User: Which surface does the binder cover? The target is a cysteine-rich CPCC domain-containing protein from a Bacillota bacterium, and the binder is an 87-residue minibinder.

Target sequence: MDKKIKQVKPMLCPVCHKFYFTKLSEEEIEDGKTPNDLQCTCCGWFYDLEQFRNPNLEKQSNVMSLNEYKAWYKAKKRGNPKWEYDNEQPQKKEPHECPCCGEHTFPDALSHEICPVCGWEDSGFEEYPDDKMSISSLTLNQRKKLFIKQRKLFPGFSYSSCKKKNKVS

Starting binder: SEEEARLREIDRVSAQAIRLLKAGRIDEAEAVVNAPADQSSPVYPALKYAVDYFRLAKKHGAPKEKLEERIGYIRQDVRRVRAALRQ

Predicted complex (target, then binder):
């Protein structure tokens, strides 16, 4: 394992101003952590110098930009001034249509939900529609073809109706 | 405790795998993910999905910006799964 790890540029957490990011501990270095794994214990923000320098930059160490996270934190503290960070960053909603059938909207970019219409798992592999995961049975394009056949045989077909929970016309 | 040791192992594997994926060292990342004898945590399937994604992305010449965006989502996904284990 390469032990060369970029040093932390020390700075006060730009969100809450209550936590000082400092160097990685020896244990953290041994565990392979980098500066982008350091998390503020007061507000949950992960260290990220590029997001600090570019406060509208999204989807780096933090999915939200610095400006978005500041706004969320301020709203949290306004609603409850005694609020303390409890475990997870807020989930940023990124809805998108099922790439297989187009008839269902997933709530987030990597939801891991199974489309109730066609059975596609929201796994982020839609960019490579003719490739499959090492353990997957179907590519995206193969699942599209399967769904077309299913709707031809059963015009009201839905994946969830095959699980006995929904009626199919 | 033994639970703390298991959680530290999960954290170490996750951090090492993500660092290797970011560096383009995909086979090494896969080896790190597969090395622990106890594979029962759902973190390991999540990391294996990440390895599969990066292998395909490299095969198709994905731009660096796309890979960095994906690292952010993988970190969040692994952290979400990891946090659920403490419950």

Advisor: Mostly loops. Binder helix 3 lies against the target's Phe125, Tyr128 and Met133, helix 4 runs past its Val63, Leu110 and His112, and helix 1 reaches its acidic Glu27 and Asp31. All structures and binding effects here are inferred by computation, not observed.

User: Binder Tyr53, in helix 3, rests against target Gly124, Phe125 and Tyr128 and hydrogen-bonds to Glu127. How does Y53T alter recognition?

Advisor: Predicted recognition worsens. Threonine touches target Phe125 and Met133 but probably lacks the reach to replace the ring and its hydroxyl. The starting design remains the baseline.

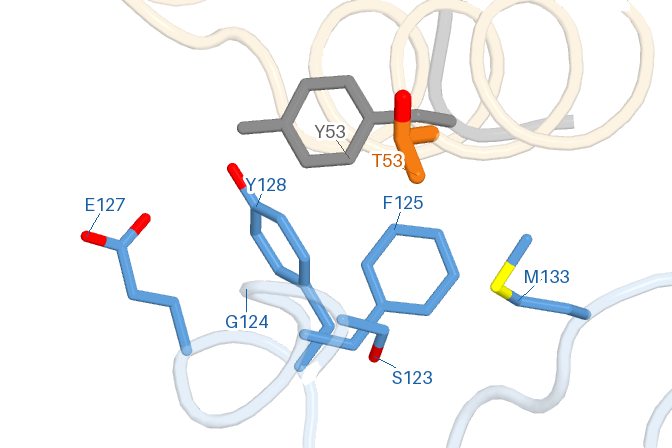
Y53T near target Phe125, Glu127 and Tyr128, with the old side chain gray, the new one orange and target residues blue. In every panel, a dashed line is a polar contact in that particular model; a bond that most other predictions lack is treated as absent in the text.

User: In binder helix 4, Glu68 grazes target Lys59 and Gln60, while Glu69 forms a salt bridge with that lysine. What happens to binding with E68Q/E69A?

Advisor: It probably stays level, so neither mutation is kept. Gln68 hydrogen-bonds to target Gln60, and Ala69 touches Lys59 without the salt bridge. Gains and losses may cancel.

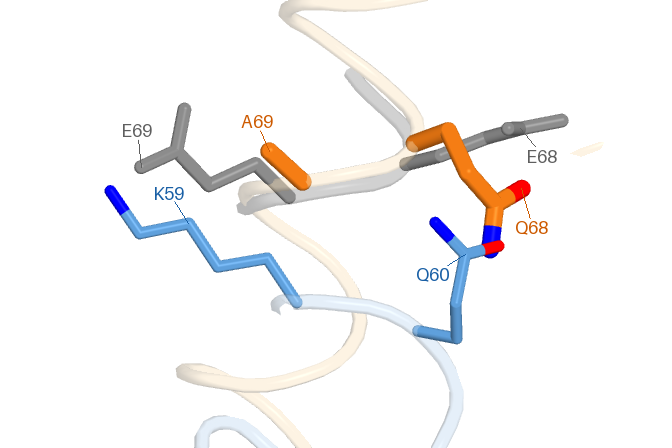
E68Q/E69A beside target Lys59 and Gln60.

User: Binder Lys66, in helix 4, pairs with target Glu127. How does K66R affect the bound state?

Advisor: The modelled bound state is essentially unaltered. Arginine offers the same charge and makes the same salt bridge. Lysine stays.

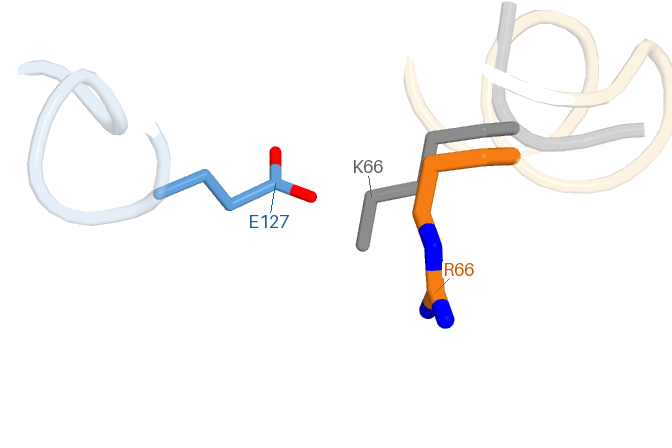
K66R beside target Glu127.

User: Binder Gly72, in helix 4, hardly meets target Gln60 and Val63. What is the net effect of G72F?

Advisor: A predicted gain in binding, making this the baseline. The ring lies against target Lys59 and Val63, probably covering nonpolar surface that glycine leaves open. The gain comes even though binder Glu69 loses its salt bridge.

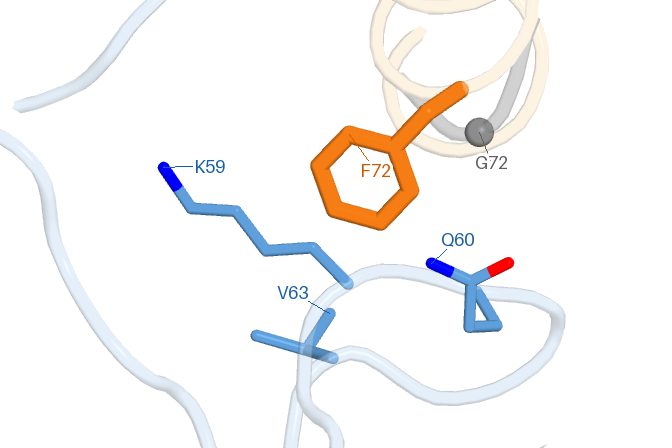
G72F among target Lys59, Gln60 and Val63.

User: True or false: F72Y, adding a hydroxyl to that ring against target Lys59 and Val63, strengthens binding.

Advisor: False; predicted binding is essentially unchanged. Tyrosine touches the same residues and its hydroxyl finds no target partner, suggesting that the ring does the work. Phe72 stays.

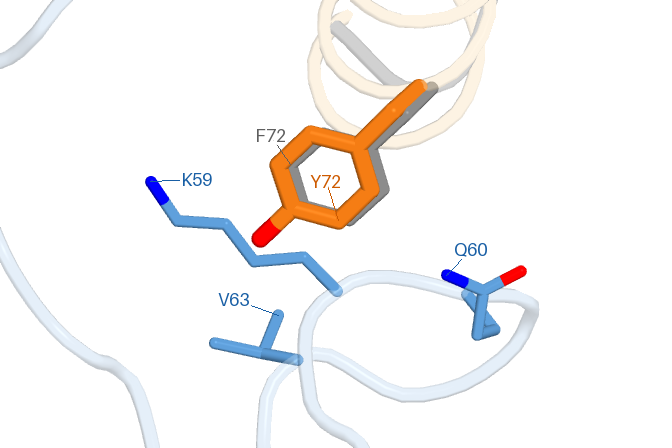
F72Y near target Lys59, Gln60 and Val63.

User: Binder Leu56, in helix 3, contacts target Phe125, Tyr128 and Asp131. How does L56R alter recognition?

Advisor: Predicted recognition holds steady, and leucine is retained. Arginine gives up target Tyr128, keeps Phe125 and Asp131, and hydrogen-bonds to the Lys132 backbone, perhaps an even trade.

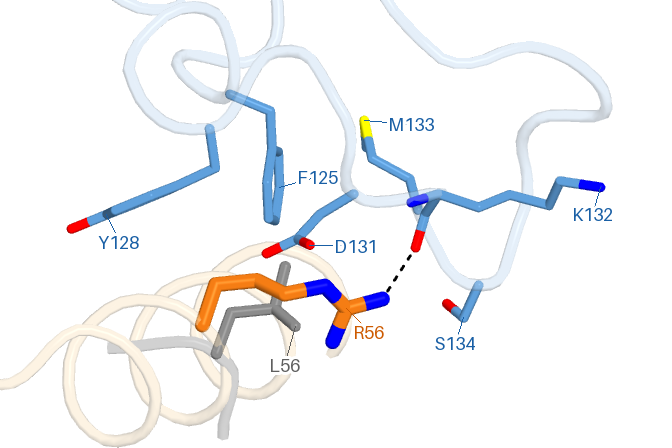
L56R near target Phe125, Tyr128, Asp131 and Lys132.

User: Binder Arg79, in helix 4, leans on target Phe46 and hydrogen-bonds to the Ser61 backbone. What happens with R79F?

Advisor: Binding probably deteriorates sharply, so Arg79 stays. Phenylalanine loses both contacts and only brushes target Asn87, while binder Arg70 loses its bond to the target's Gly124 backbone. The site seems to suit a long, flexible hydrogen-bond donor, which a phenyl ring cannot imitate.

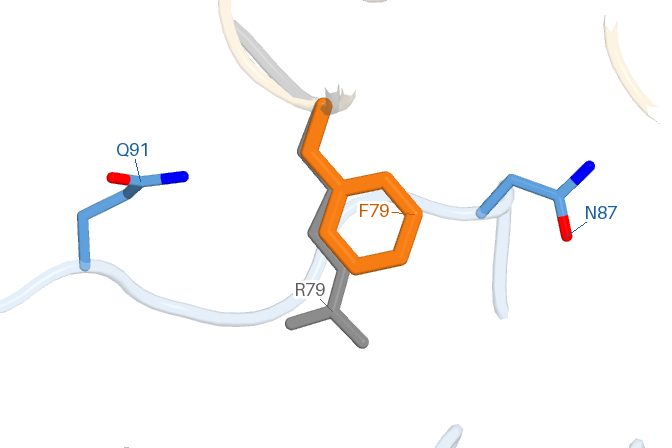
R79F near target Asn87 and Gln91, with the old binder laid onto the new pose.

User: Binder Gln76, in helix 4, touches target Val63. How would you characterise the impact of Q76R on the bound state?

Advisor: It is stabilised in the prediction, and this mutant becomes the baseline. Arginine forms a salt bridge with target Asp108 and hydrogen-bonds to the backbone of Ala109 and Leu110. Its length and charge probably suit this loop's acid and carbonyl oxygens.

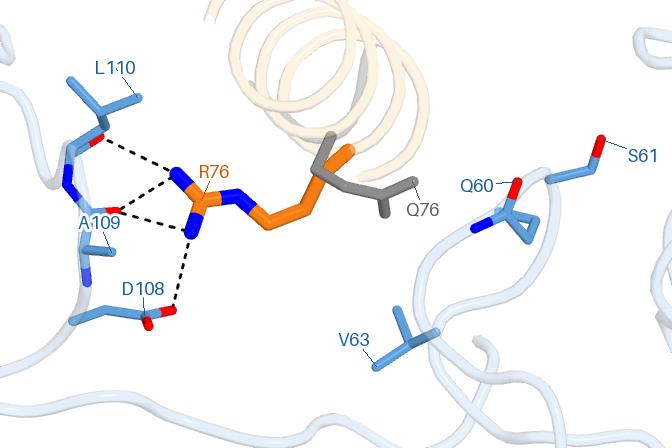
Q76R near target Val63, Asp108, Ala109 and Leu110.

User: Binder Tyr49, in helix 3, contacts target His112, Ser123, Met133 and Ile135 and hydrogen-bonds to Glu121, while binder Arg76 holds the Asp108 loop. What is the net effect of Y49K/R76Y?

Advisor: A computed gain in binding, and both mutations enter the baseline. Lys49 forms a salt bridge with target Glu121, hydrogen-bonds to His112 and Ser123, and touches Phe125 and Ile135. Tyr76 lies against target Val63 and hydrogen-bonds to Asp108, while binder Arg80 now makes the loop contacts that Arg76 gives up. Better charge pairing and fuller coverage may both help, but neither mutation can be credited alone.

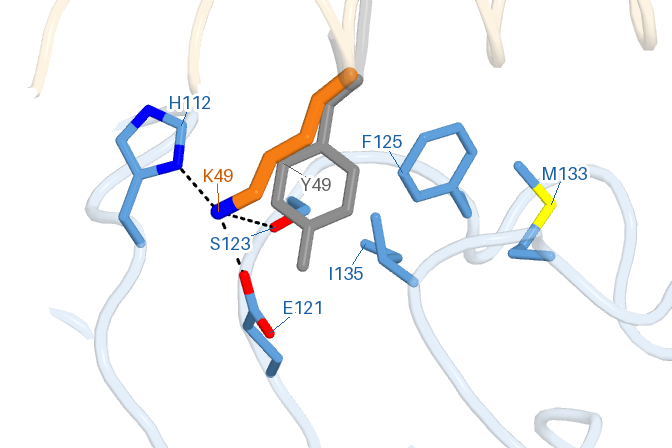
Y49K near target His112, Glu121, Ser123 and Phe125.

User: Binder Phe72 still sits against target Lys59 and Val63. True or false: F72Y strengthens binding on this baseline.

Advisor: False; computed binding is about the same. Tyrosine keeps target Lys59 but loses Val63, and its hydroxyl again adds no bond to the target. Phenylalanine remains.

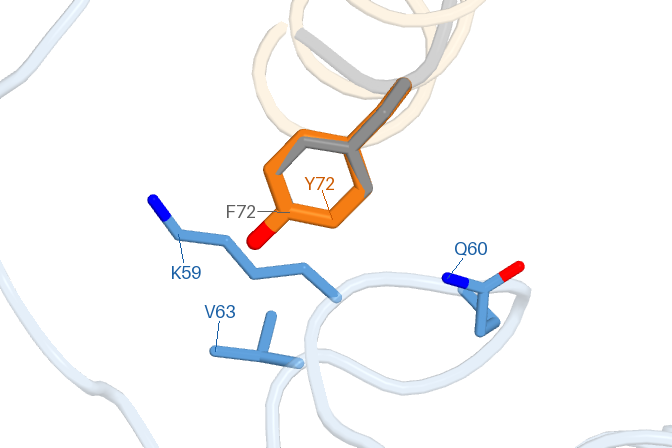
F72Y on the updated baseline, near target Lys59, Gln60 and Val63.

User: Binder Arg80, in helix 4, pairs with target Asp108 and bonds to the backbone of Ala109 and Leu110. How does R80H alter recognition?

Advisor: Recognition is predicted to worsen, so arginine stays. Histidine hydrogen-bonds to target Glu88 and Gln91 instead. Shorter and mostly uncharged, it probably cannot hold the Asp108 loop.

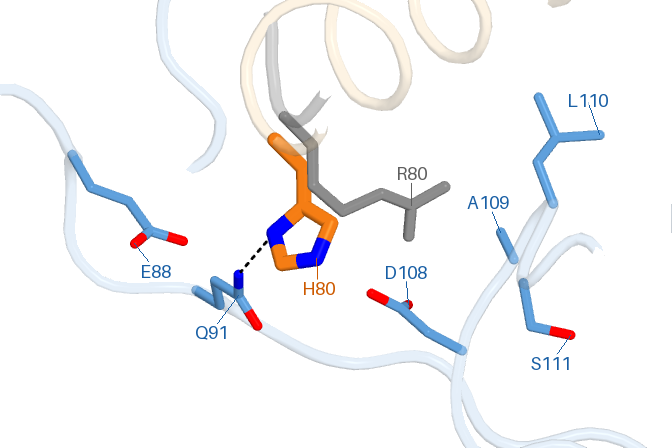
R80H near target Glu88, Gln91, Asp108 and Leu110.

User: Binder Lys49 bonds to target Glu121, His112 and Ser123. Binder Asp77, in helix 4, touches target Leu110 and hydrogen-bonds to His112. What happens with K49Y/D77E?

Advisor: Binding probably deteriorates, and the pair is dropped. Tyr49 hydrogen-bonds to target Glu121 but loses the salt bridge and the bonds to His112 and Ser123. Glu77 keeps the aspartate's contacts. That points toward the loss of lysine, though the longer acid could also contribute.

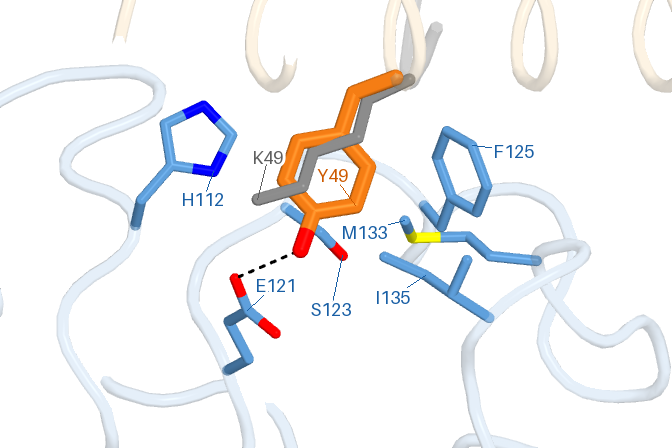
K49Y near target His112, Glu121, Ser123 and Met133.

User: Binder Lys66 still has its salt bridge to target Glu127. What does K66N do to the bound state?

Advisor: The predicted bound state is about as stable as before. Asparagine scarcely reaches target Glu127, so the salt bridge appears dispensable. The baseline keeps lysine.

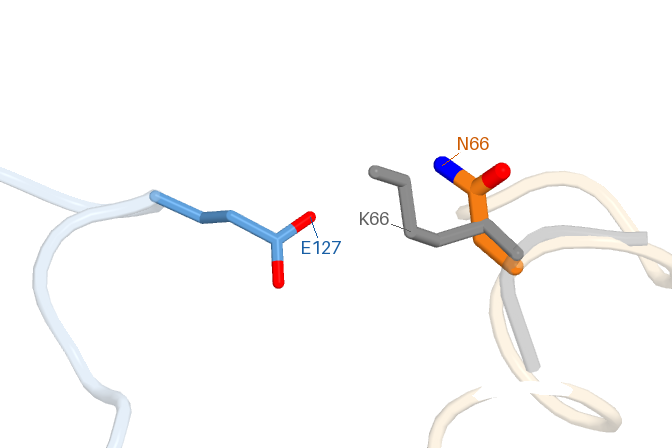
K66N beside target Glu127.

User: With binder Lys66 on target Glu127 and binder Arg80 on the Asp108 loop, what is the net effect of K66R/R80I?

Advisor: A predicted loss in binding, so neither is adopted. Arg66 preserves its salt bridge, but Ile80 only skims target Gln91 and Asp108. Since K66R alone makes little difference on the starting design, the missing Arg80 bonds are the likelier cause.

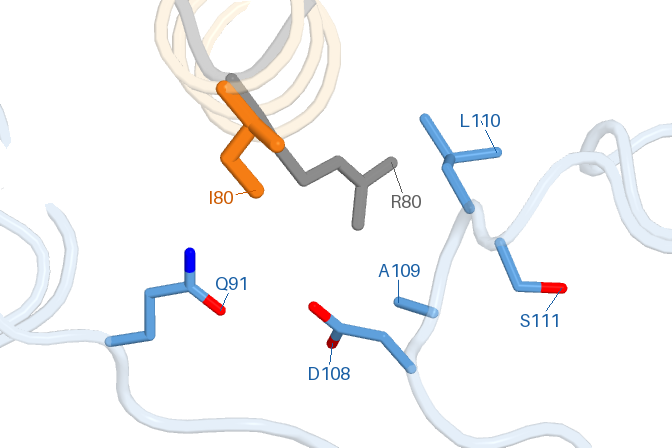
R80I near target Gln91, Asp108, Ala109 and Leu110.

User: Binder Arg8, in helix 1, forms salt bridges with target Glu27 and Asp31. True or false: R8Q strengthens binding.

Advisor: False; expected binding is essentially unchanged, although glutamine makes no lasting contact with the target. Those salt bridges may be worth little because water competes for the charges. Arg8 stays.

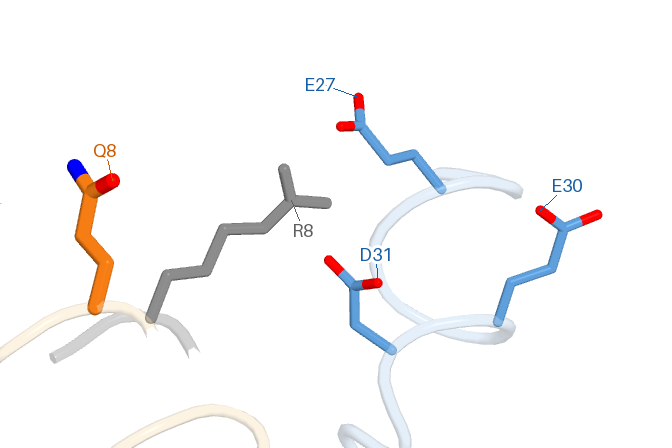
R8Q near target Glu27, Glu30 and Asp31.

User: Binder Arg70, in helix 4, lies against target Leu110 and hydrogen-bonds to the backbone of Ser123 and Gly124. How does R70Q alter recognition?

Advisor: Modelled recognition worsens, and Arg70 is kept. Glutamine just grazes target Leu110. It can donate hydrogen bonds but is probably too short to reach those backbone carbonyls.

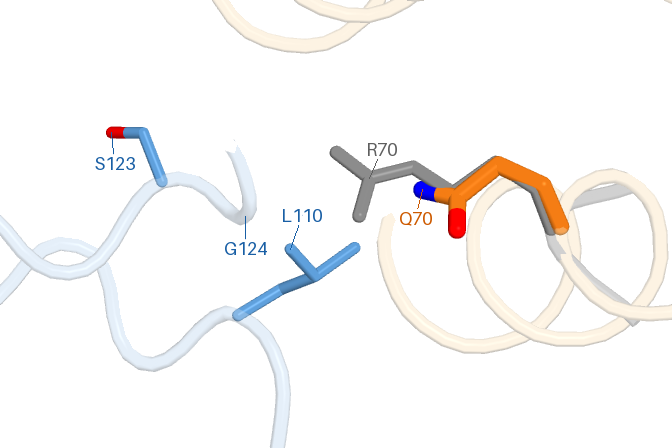
R70Q near target Leu110, Ser123 and Gly124.

User: What happens with R70H/R80L, replacing the binder arginines that hold the target's Ser123 and Asp108 loops?

Advisor: Binding probably deteriorates severely, and the baseline stands. His70 has no stable target contact, and Leu80 rests against target Gln89 instead of the Asp108 loop. Releasing both loops plausibly explains the size of the loss, though each mutation's share is unknown.

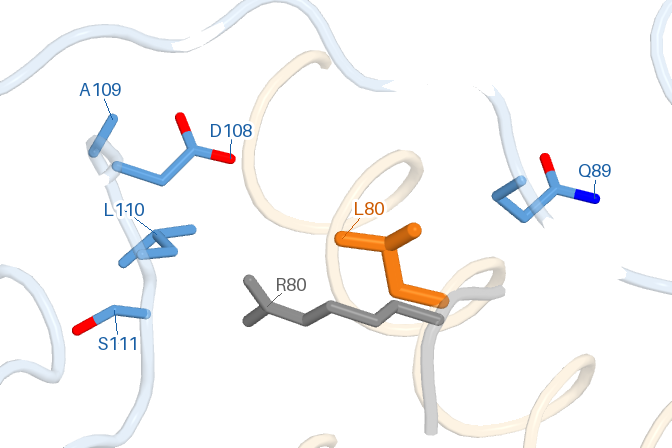
R80L near target Gln89, Asp108, Ala109 and Leu110.

User: How does R80V affect the bound state, given binder Arg80's bonds to target Asp108, Ala109 and Leu110?

Advisor: The computed bound state is destabilised, so Arg80 remains. Valine makes only glancing contact with target Gln91. As with the other replacements here, the likely problem is losing arginine's reach, charge and backbone bonds.

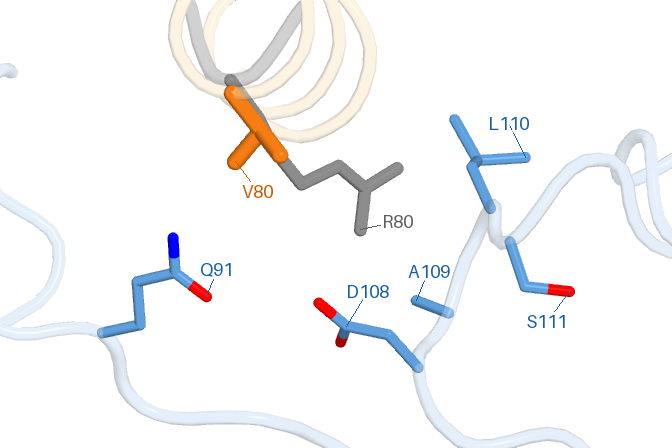
R80V near target Gln91, Asp108, Ala109 and Leu110.

User: Which design comes out best, and what does this target want from a binder?

Advisor: The best carries Y49K/G72F/Q76Y relative to the start. It is predicted to bind far better, with a confidently modelled interface.

Final binder: SEEEARLREIDRVSAQAIRLLKAGRIDEAEAVVNAPADQSSPVYPALKKAVDYFRLAKKHGAPKEKLEERIFYIRYDVRRVRAALRQ

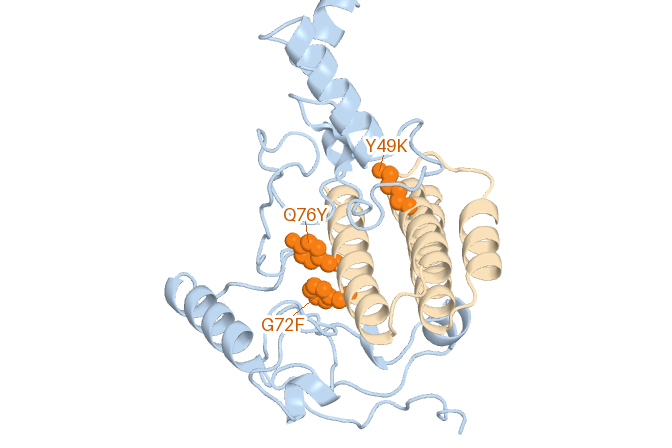
The whole final complex, with the target pale blue, the binder pale orange and side chains that differ from the start as orange spheres.

The predictions favor arginines on binder helix 4 that reach the target's backbone: Arg70 to Ser123 and Gly124, Arg79 to Asn36 and Ser61, and Arg80 to Ala109 and Leu110, with a salt bridge to Asp108.

They also favor aromatic rings on the binder: Tyr53 against target Phe125 and Tyr128, and phenylalanine or tyrosine at position 72 against target Lys59. Binder Lys49, facing target Glu121, and Tyr76, spanning target Val63 and Asp108, are supported as a pair.

Binder positions 8, 56, 66, 68 and 69 tolerate the changes tried, so a salt bridge alone does not mark a residue as important. What the predictions disfavor is shrinking Tyr53, or trading Arg70, Arg79 or Arg80 for shorter or nonpolar side chains that let go of the target's backbone.